Designing a minibinder for an HPP family protein from Pseudonocardia

How does a small protein grip a surface made largely of loops, where acidic side chains and histidines lie among small hydrophobic groups and exposed backbone? This site on a Pseudonocardia HPP family protein asks a binder to cover the greasy patches while compensating polar groups for the water they lose.

The target sequence is: MHVRDVMRTGVTTVRADTPIAVAARVLVGRGHASSPVVDAEDRVVGVVSESDLLAGRVPVGGDPGEIDPEEVVAAVMTHHPFTAGPDDDLAFTVARMLENGLRALPVESGGRCVGLLSRHDVLREVARGSLQSEERWREHAGMASRDRG

The starting minibinder, 89 residues long, is: SRSRRGGREVPHPGVFNNVVNRASPELRRRLYRLKRRLHKLLTFEELDEFYYEVNEAAARLRREGRSIEEIAEELVDYMEEVVRRLEAR

In silico complex, binder last:
């Protein structure tokens, strides 16, 4: 099973110079927890989450927060995010997501954003019983078992 | 795995942001304020180089066995120094 088999396509993207308030409306309106951030050539330059957009705008830990209505996505986004290719092995990609604490990662092909893979998308496939990369599951399980054995 | 930025491979993608999100609330607030400050002081290209550097530094400190809090503290110190130098020019 490959990343393309599970990833969301047709995802709404934002630009690095998108105002934070606009990006927040995009995420809420689409029901998405994250969005790829792209340049004019649709290359991934970042990823932005709901928590990123809230950072510094809502008081956290006694900090009153500072709201700048001109502040843009680039100021709070993850720069240099992990990305995957659509033909990447799904089980391996999921292992990397878990190791690095990633809830979502942009998918790129030919230098362009083609989708978004989230942990929720993967969990949905596990729940449906369709996540079966026998080669990948054997490799992953084999490394854990053999290292202990 | 890898991240791409402007067609080149990034060796330690997302490591800095992972530290920011796991740091204590106080350190996370300082890191976000410093990120927002640097965004006002640097061009997008200069920010790209900055994030390349801090991702590498965070990855190194993690390999050395430093805790998230220790890494966050060192990154705050570094970023404060960068801001000071930029504001002086």
């Amino acid at each position: 099973m490959h990343v393309r088999d599970v990833m969301r396509t047709g995802v709404t993207t934002v630009r690095a110079d998108t105002p934070i308030a606009v990006a927040a409306r995009v995420l809420v309106g689409r029901g998405h927890a994250s969005s790829p951030v792209v340049d004019a050539e649709d290359r991934v330059v970042g990823v932005v989450s709901e928590s990123d957009l809230l950072a510094g705008r809502v008081p956290v830990g006694g900090d009153p927060g500072e709201i700048d209505p001109e502040e843009v996505v680039a100021a709070v986004m993850t720069h240099h995010p992990f990305t995957a290719g659509p033909d990447d092995d799904l089980a391996f990609t999921v292992a990397r997501m878990l190791e690095n604490g990633l809830r979502a990662l942009p998918v790129e092909s030919g230098g362009r954003c083609v989708g978004l893979l989230s942990r929720h998308d993967v969990l949905r496939e596990v729940a449906r019983g369709s996540l079966q990369s026998e080669e990948r599951w054997r490799e992953h399980a084999g490394m854990a078992s053999r290292d202990r054995g | 795995s890898r991240s791409r930025r402007g067609g080149r491979e990034v060796p330690h993608p997302g490591v800095f942001n992972n530290v920011v999100n796991r740091a204590s609330p106080e350190l996370r607030r300082r890191l976000y304020r410093l990120k927002r400050r640097l965004h006002k002081l640097l061009t997008f290209e200069e920010l790209d180089e900055f994030y390349y550097e801090v991702n590498e530094a965070a990855a190194r400190l993690r390999r050395e066995g430093r805790s998230i809090e220790e890494i966050a503290e060192e990154l705050v110190d570094y970023m404060e120094e960068v801001v000071r130098r930029l504001e002086a020019r």

Every structure and effect on binding described here is computed, not measured. Each mutant is made from, and compared with, the template, meaning the best design so far. Target residues are marked as such; all others are the binder's.

Arg29, in helix 2, forms a salt bridge with target Asp63. What does R29S do?

Result: Predicted affinity is higher, and this mutant becomes the template. Ser29 has no lasting contact, Arg33 also loses its bridge to target Asp63, and Leu47 now rests against target His79. Giving up these bridges may let the binder settle better elsewhere.

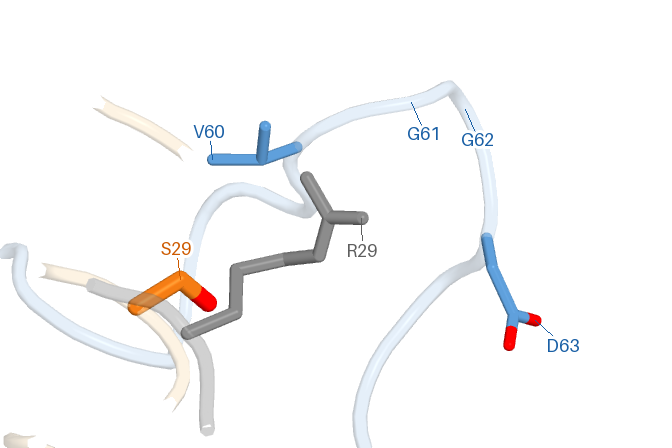
R29S near target Val60 and Asp63, with the old side chain gray, the new one orange and target residues blue. Only one of the repeated predictions is pictured each time, with dashes for its possible hydrogen bonds; some don't hold up in repeat predictions, and the text doesn't count them.

Val10 touches target His80, Arg36 pairs with target Glu71, and His39 lies on target Ala74 and Ala75. How does V10Q/S29V/R36M/H39L fare?

Result: Predicted affinity is far lower, and no reliable binding arrangement emerges. Methionine cannot keep the salt bridge, a plausible cause, though four mutations arrive together.

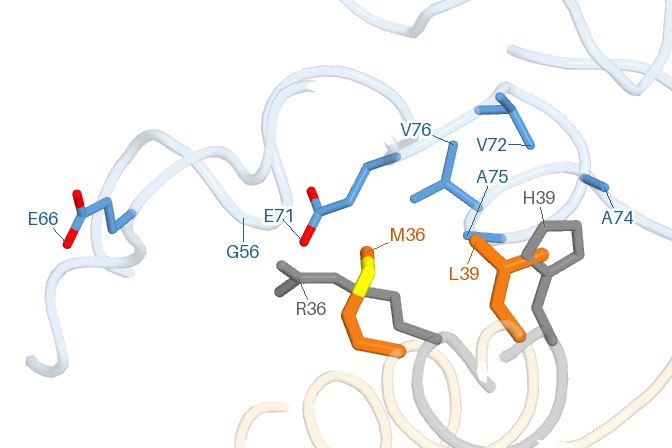
R36M and H39L with target Glu71, Ala74, Ala75 and Val76.

What about E26R/R36E/D48S/Y51F? Glu26 has no regular partner, Arg36 bridges to target Glu71, Asp48 hydrogen-bonds to target His80, and Tyr51 contacts target His79 and His80.

Result: The set is expected to reduce affinity greatly, and the binder cannot be placed with confidence. Glu36 may repel target Glu71, but its effect is not isolated.

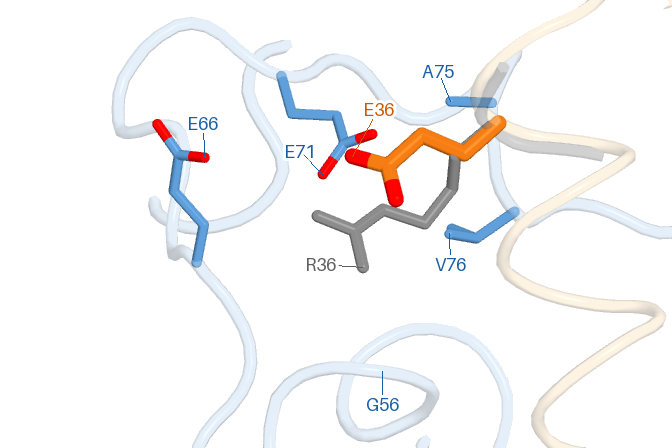
R36E, overlaid on the template's pose, near target Glu66 and Glu71.

Ser3 hydrogen-bonds to the backbone of target Pro81, Tyr32 hydrogen-bonds to target Asp52 and covers target Ala55, and Tyr52 meets target His80. What follows from S3Q/E26D/Y32M/Y52F?

Result: Predicted affinity is much lower, with no dependable placement. Methionine lacks the hydroxyl that Tyr32 offers the target's carboxylate, which may contribute.

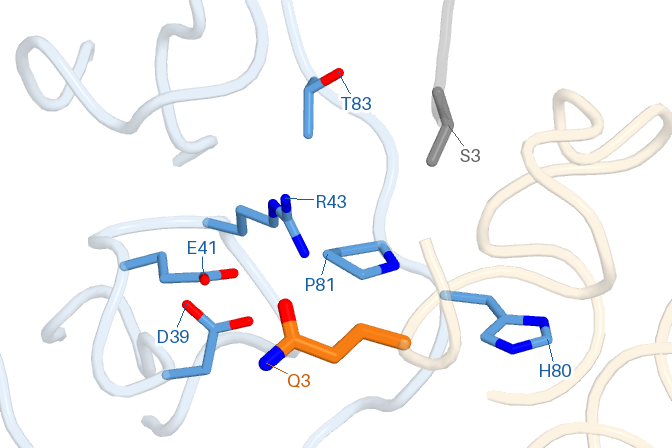
S3Q, overlaid on the template's pose, near target His80, Pro81 and Thr83.

Suppose we add acids with S1E/G14D/N18D/Y32E. Ser1 grazes target Thr83, Gly14 shares a backbone hydrogen bond with target His80, Asn18 touches target Asn100, and Tyr32 engages target Asp52. What happens?

Result: Predicted affinity falls steeply. The binder sits differently, with positions 1, 14 and 18 disengaged and Glu32 meeting target Phe82, Arg96 and Asn100. The extra negative charge may be unwelcome at the original, acidic site.

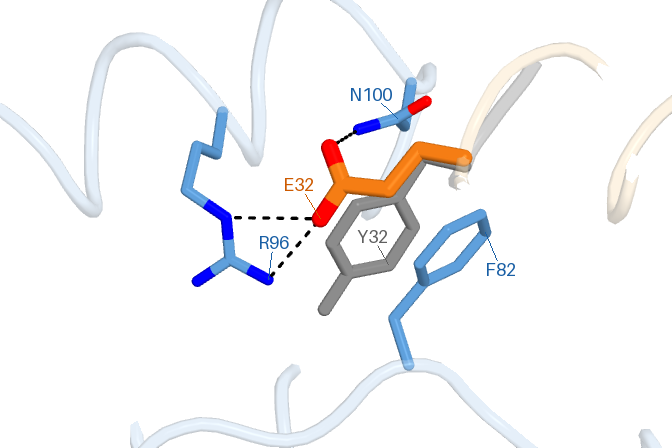
Y32E with target Phe82, Arg96 and Asn100, the old binder overlaid on the new pose.

In helix 3, Asp48 and Tyr52 both contact target His80, while neither Phe44 nor the loop residue Arg4 has a persistent partner in this template. Where does R4S/F44E/D48Y/Y52R lead?

Result: Predicted affinity is far lower. Tyr48 leans on target His80 without the hydrogen bond, Arg52 disengages, and Leu47 leaves target His79. The binder shifts, and new helix 2 contacts apparently cannot compensate.

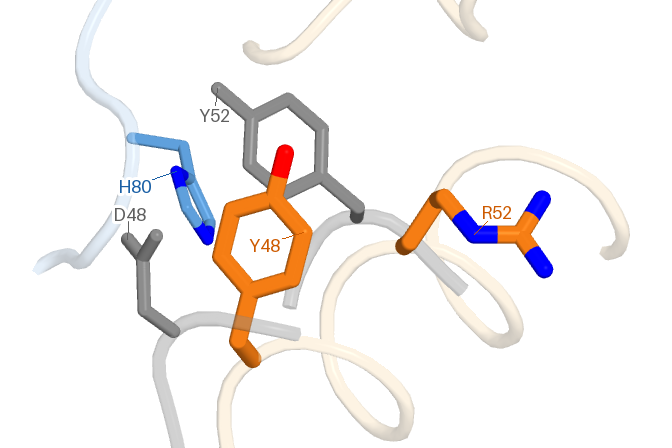
D48Y and Y52R beside target His80.

Asn55, further along helix 3, only brushes target His80. Does N55D matter?

Result: It is expected to reduce affinity. Asp55 still brushes that histidine, but the binder shifts: Asn18 leaves target Asn100 and Leu47 leaves target His79, while Lys35 and His39 gain contacts. The cost seems indirect.

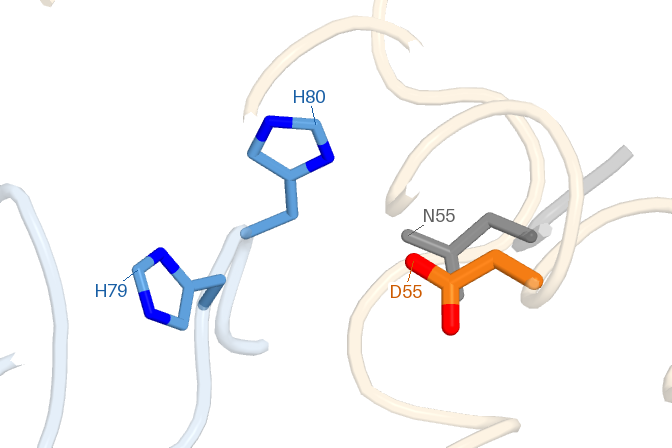
N55D beside target His79 and His80.

Pro25 has no stable contact, Lys40 and Arg62 skim target Asp68 and Asn100 respectively, and Tyr51 lies against target His79 and His80. What would you expect of P25Y/K40V/Y51H/R62S?

Result: Predicted affinity is much lower. Tyr25 just reaches target Val60, Val40 and Ser62 hold nothing, and His51 keeps only target His79. Losing either Lys40 or Tyr51 could be responsible.

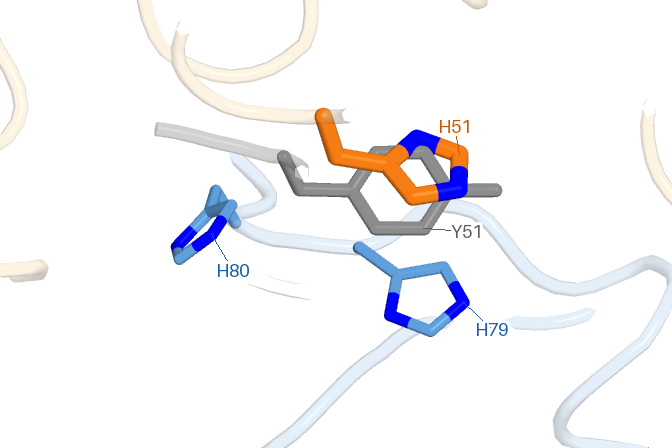
Y51H with target His79 and His80.

And R2Q/S3F/F44L/Y51V? Besides Phe44 and Tyr51, it replaces Arg2, which grazes target Thr83, and Ser3, which bonds to target Pro81.

Result: A large drop in affinity is predicted. Positions 2 and 3 let go and the binder shifts, although Leu44 reaches target Ala16 and Asp17 and Val51 touches both target histidines. Valine may be a poor substitute for a broad ring even with the same neighbours.

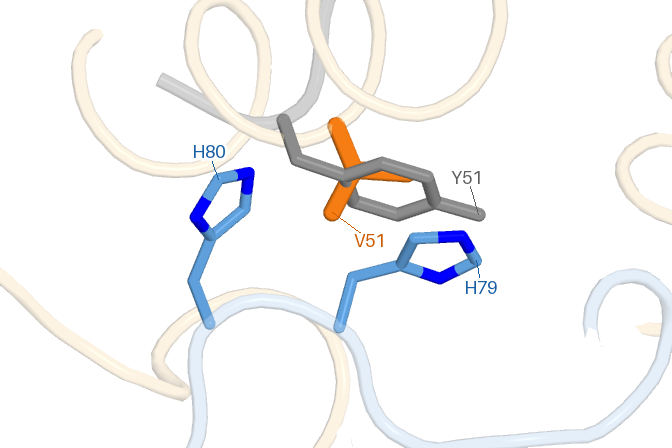
Y51V with target His79 and His80.

Phe44 makes no sustained contact in the template. What does adding a hydroxyl with F44Y do?

Result: Predicted affinity is lower. Tyr44 finds no partner either, and Leu47 loses target His79. The contacts do not show why the hydroxyl has this effect.

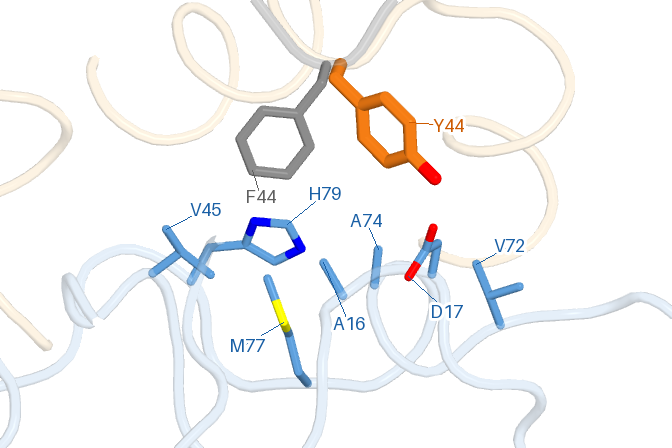
F44Y near target Ala16, Ala74, Met77 and His79.

What if Y51F removes the hydroxyl from the ring lying on target His79 and His80?

Result: This is expected to reduce affinity sharply. Phe51 retains only target His79, though Lys35 and Phe44 gain packing. The hydroxyl seems to matter, perhaps by positioning the ring beside these polar side chains.

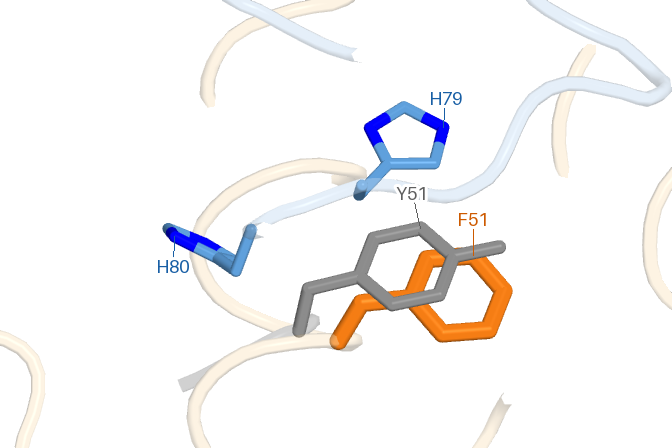
Y51F with target His79 and His80.

Lys40, in helix 2, makes only glancing contact with target Asp68. How does K40I turn out?

Result: Predicted affinity is far lower, and no trustworthy complex emerges. Charge attraction can act without close contact, so lysine may contribute more than it appears to; branched isoleucine may also suit the helix less well.

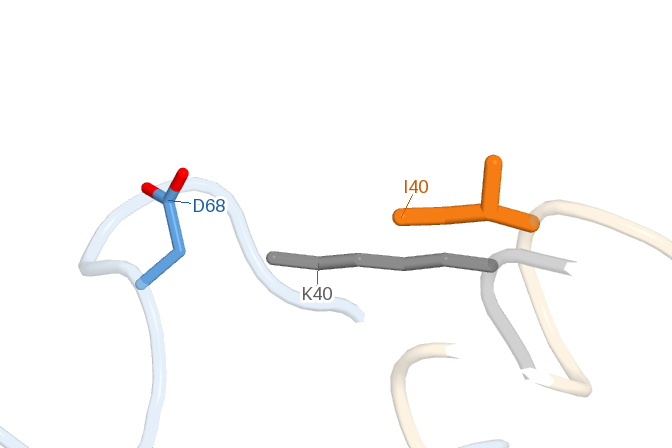
K40I beside target Asp68.

Lys35 hydrogen-bonds to the backbone of target Val76 and Met77, while Arg2, Leu47 and Asp48 meet target Thr83, His79 and His80 respectively. What comes of R2N/K35N/L47V/D48N?

Result: Predicted affinity is much lower. In a shifted complex, Asn35 bonds instead to the backbone of target Ala74 and Ala75, Asn2 disengages, Val47 scarcely reaches target His79, and Asn48 holds target His80 through a backbone hydrogen bond. The shorter side chains at 35 and 47 may pull the interface out of register.

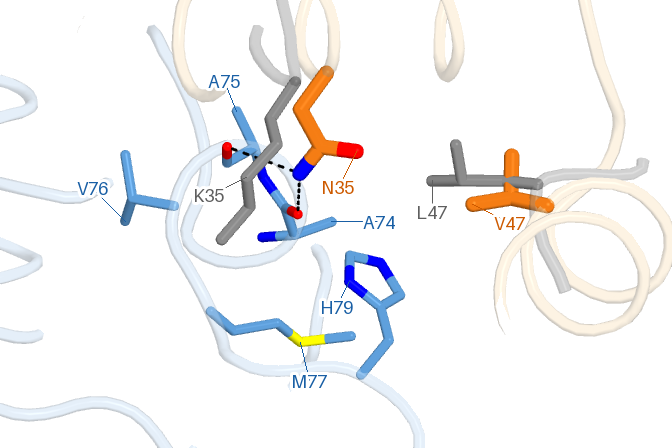
K35N and L47V with target Ala74 through Met77 and His79.

K35R keeps the positive charge facing the backbone of target Val76 and Met77. What is its effect?

Result: It is expected to reduce affinity greatly, leaving the binder's placement uncertain. Lysine's compact amine may fit among backbone carbonyls where arginine's broad, flat group cannot.

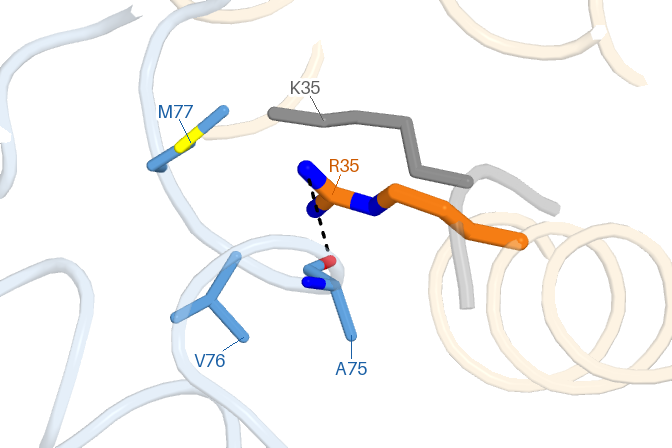
K35R with target Ala75, Val76 and Met77.

Asn17, in helix 1, touches and hydrogen-bonds to target Thr78. What happens when N17Q lengthens it by one carbon?

Result: The mutation is expected to enhance affinity and joins R29S in the template. Gln17 lies against target Thr78 without the hydrogen bond, Lys35 gains packing on target Val76, and Tyr51 leaves target His80, so that contact appears dispensable. The longer side chain may ease the neighbouring fit.

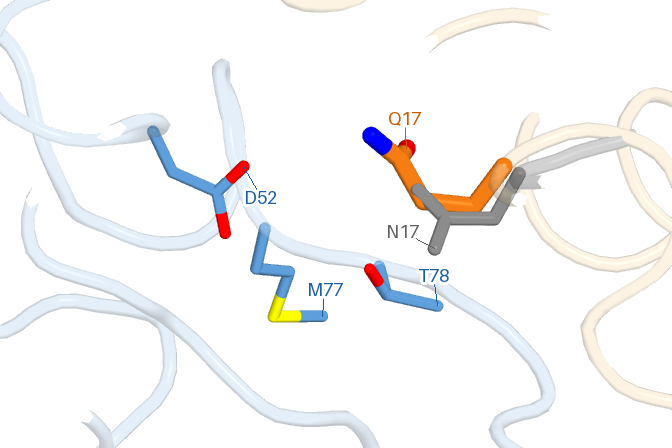
N17Q with target Asp52, Met77 and Thr78.

His39 rests on target Ala74 and Ala75, Asp48 bonds to target His80, Asn55 skims target His79 and His80, and Leu27 has no regular target partner. How does L27A/H39W/D48S/N55D compare?

Result: Predicted affinity is higher, and all four mutations are kept. The binder shifts, Trp39 spreads across target Glu71, Val72, Ala74 and Ala75, and Phe44 gains target Ala16 and Ala74. Ser48 keeps the hydrogen bond to target His80 and adds a backbone one, while contacts at 27 and 55 are unchanged. The larger ring plausibly buries more hydrophobic surface, but no single mutation can take credit, and N55D alone lowers predicted affinity in the earlier template.

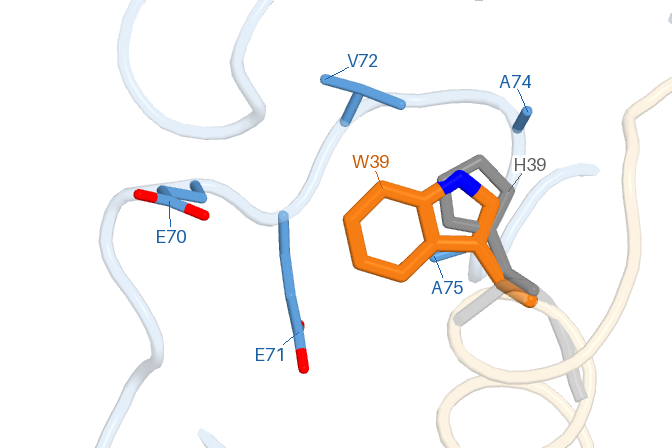
H39W with target Glu71, Val72, Ala74 and Ala75.

The best design overall carries N17Q/L27A/R29S/H39W/D48S/N55D, with a confidently modelled interface and far higher predicted affinity than the start. Its sequence is: SRSRRGGREVPHPGVFQNVVNRASPEARSRLYRLKRRLWKLLTFEELSEFYYEVDEAAARLRREGRSIEEIAEELVDYMEEVVRRLEAR

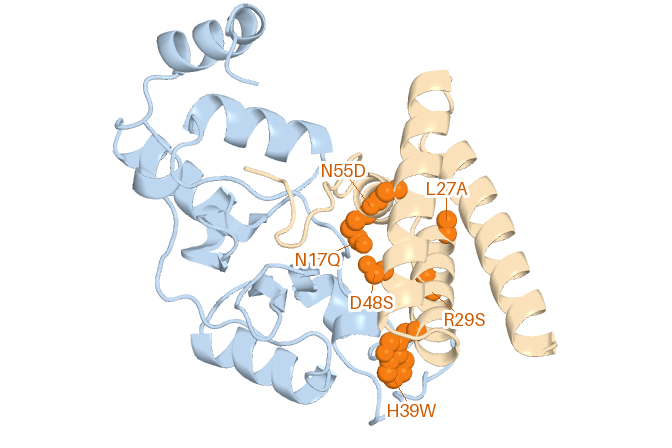
The final complex, with the target pale blue, the binder pale orange and side chains that differ from the start as orange spheres.

So what does this target want? On helix 2, the predictions favor lysine at 35 for the backbone of target Val76 and Met77, and lysine at 40 for target Asp68. Less directly, they favor Tyr32 at target Asp52, Arg36 at target Glu71, and a large aromatic at 39 over the target's valine and alanine patch. At 29, they prefer serine to a salt-bridging arginine.

Along target Thr78 to Phe82, they favor glutamine at 17, which hydrogen-bonds to target Thr78 in the final model, and tyrosine at 51. These are supported by the Gly14 backbone, a small hydrogen-bonding residue at 48, and packing from Val10, Pro13, Leu47 and Tyr52. They disfavor arginine at 35, isoleucine at 40, tyrosine at 44, phenylalanine at 51 and, judging only from combined mutations, acids at 32 or 36, facing the target's own.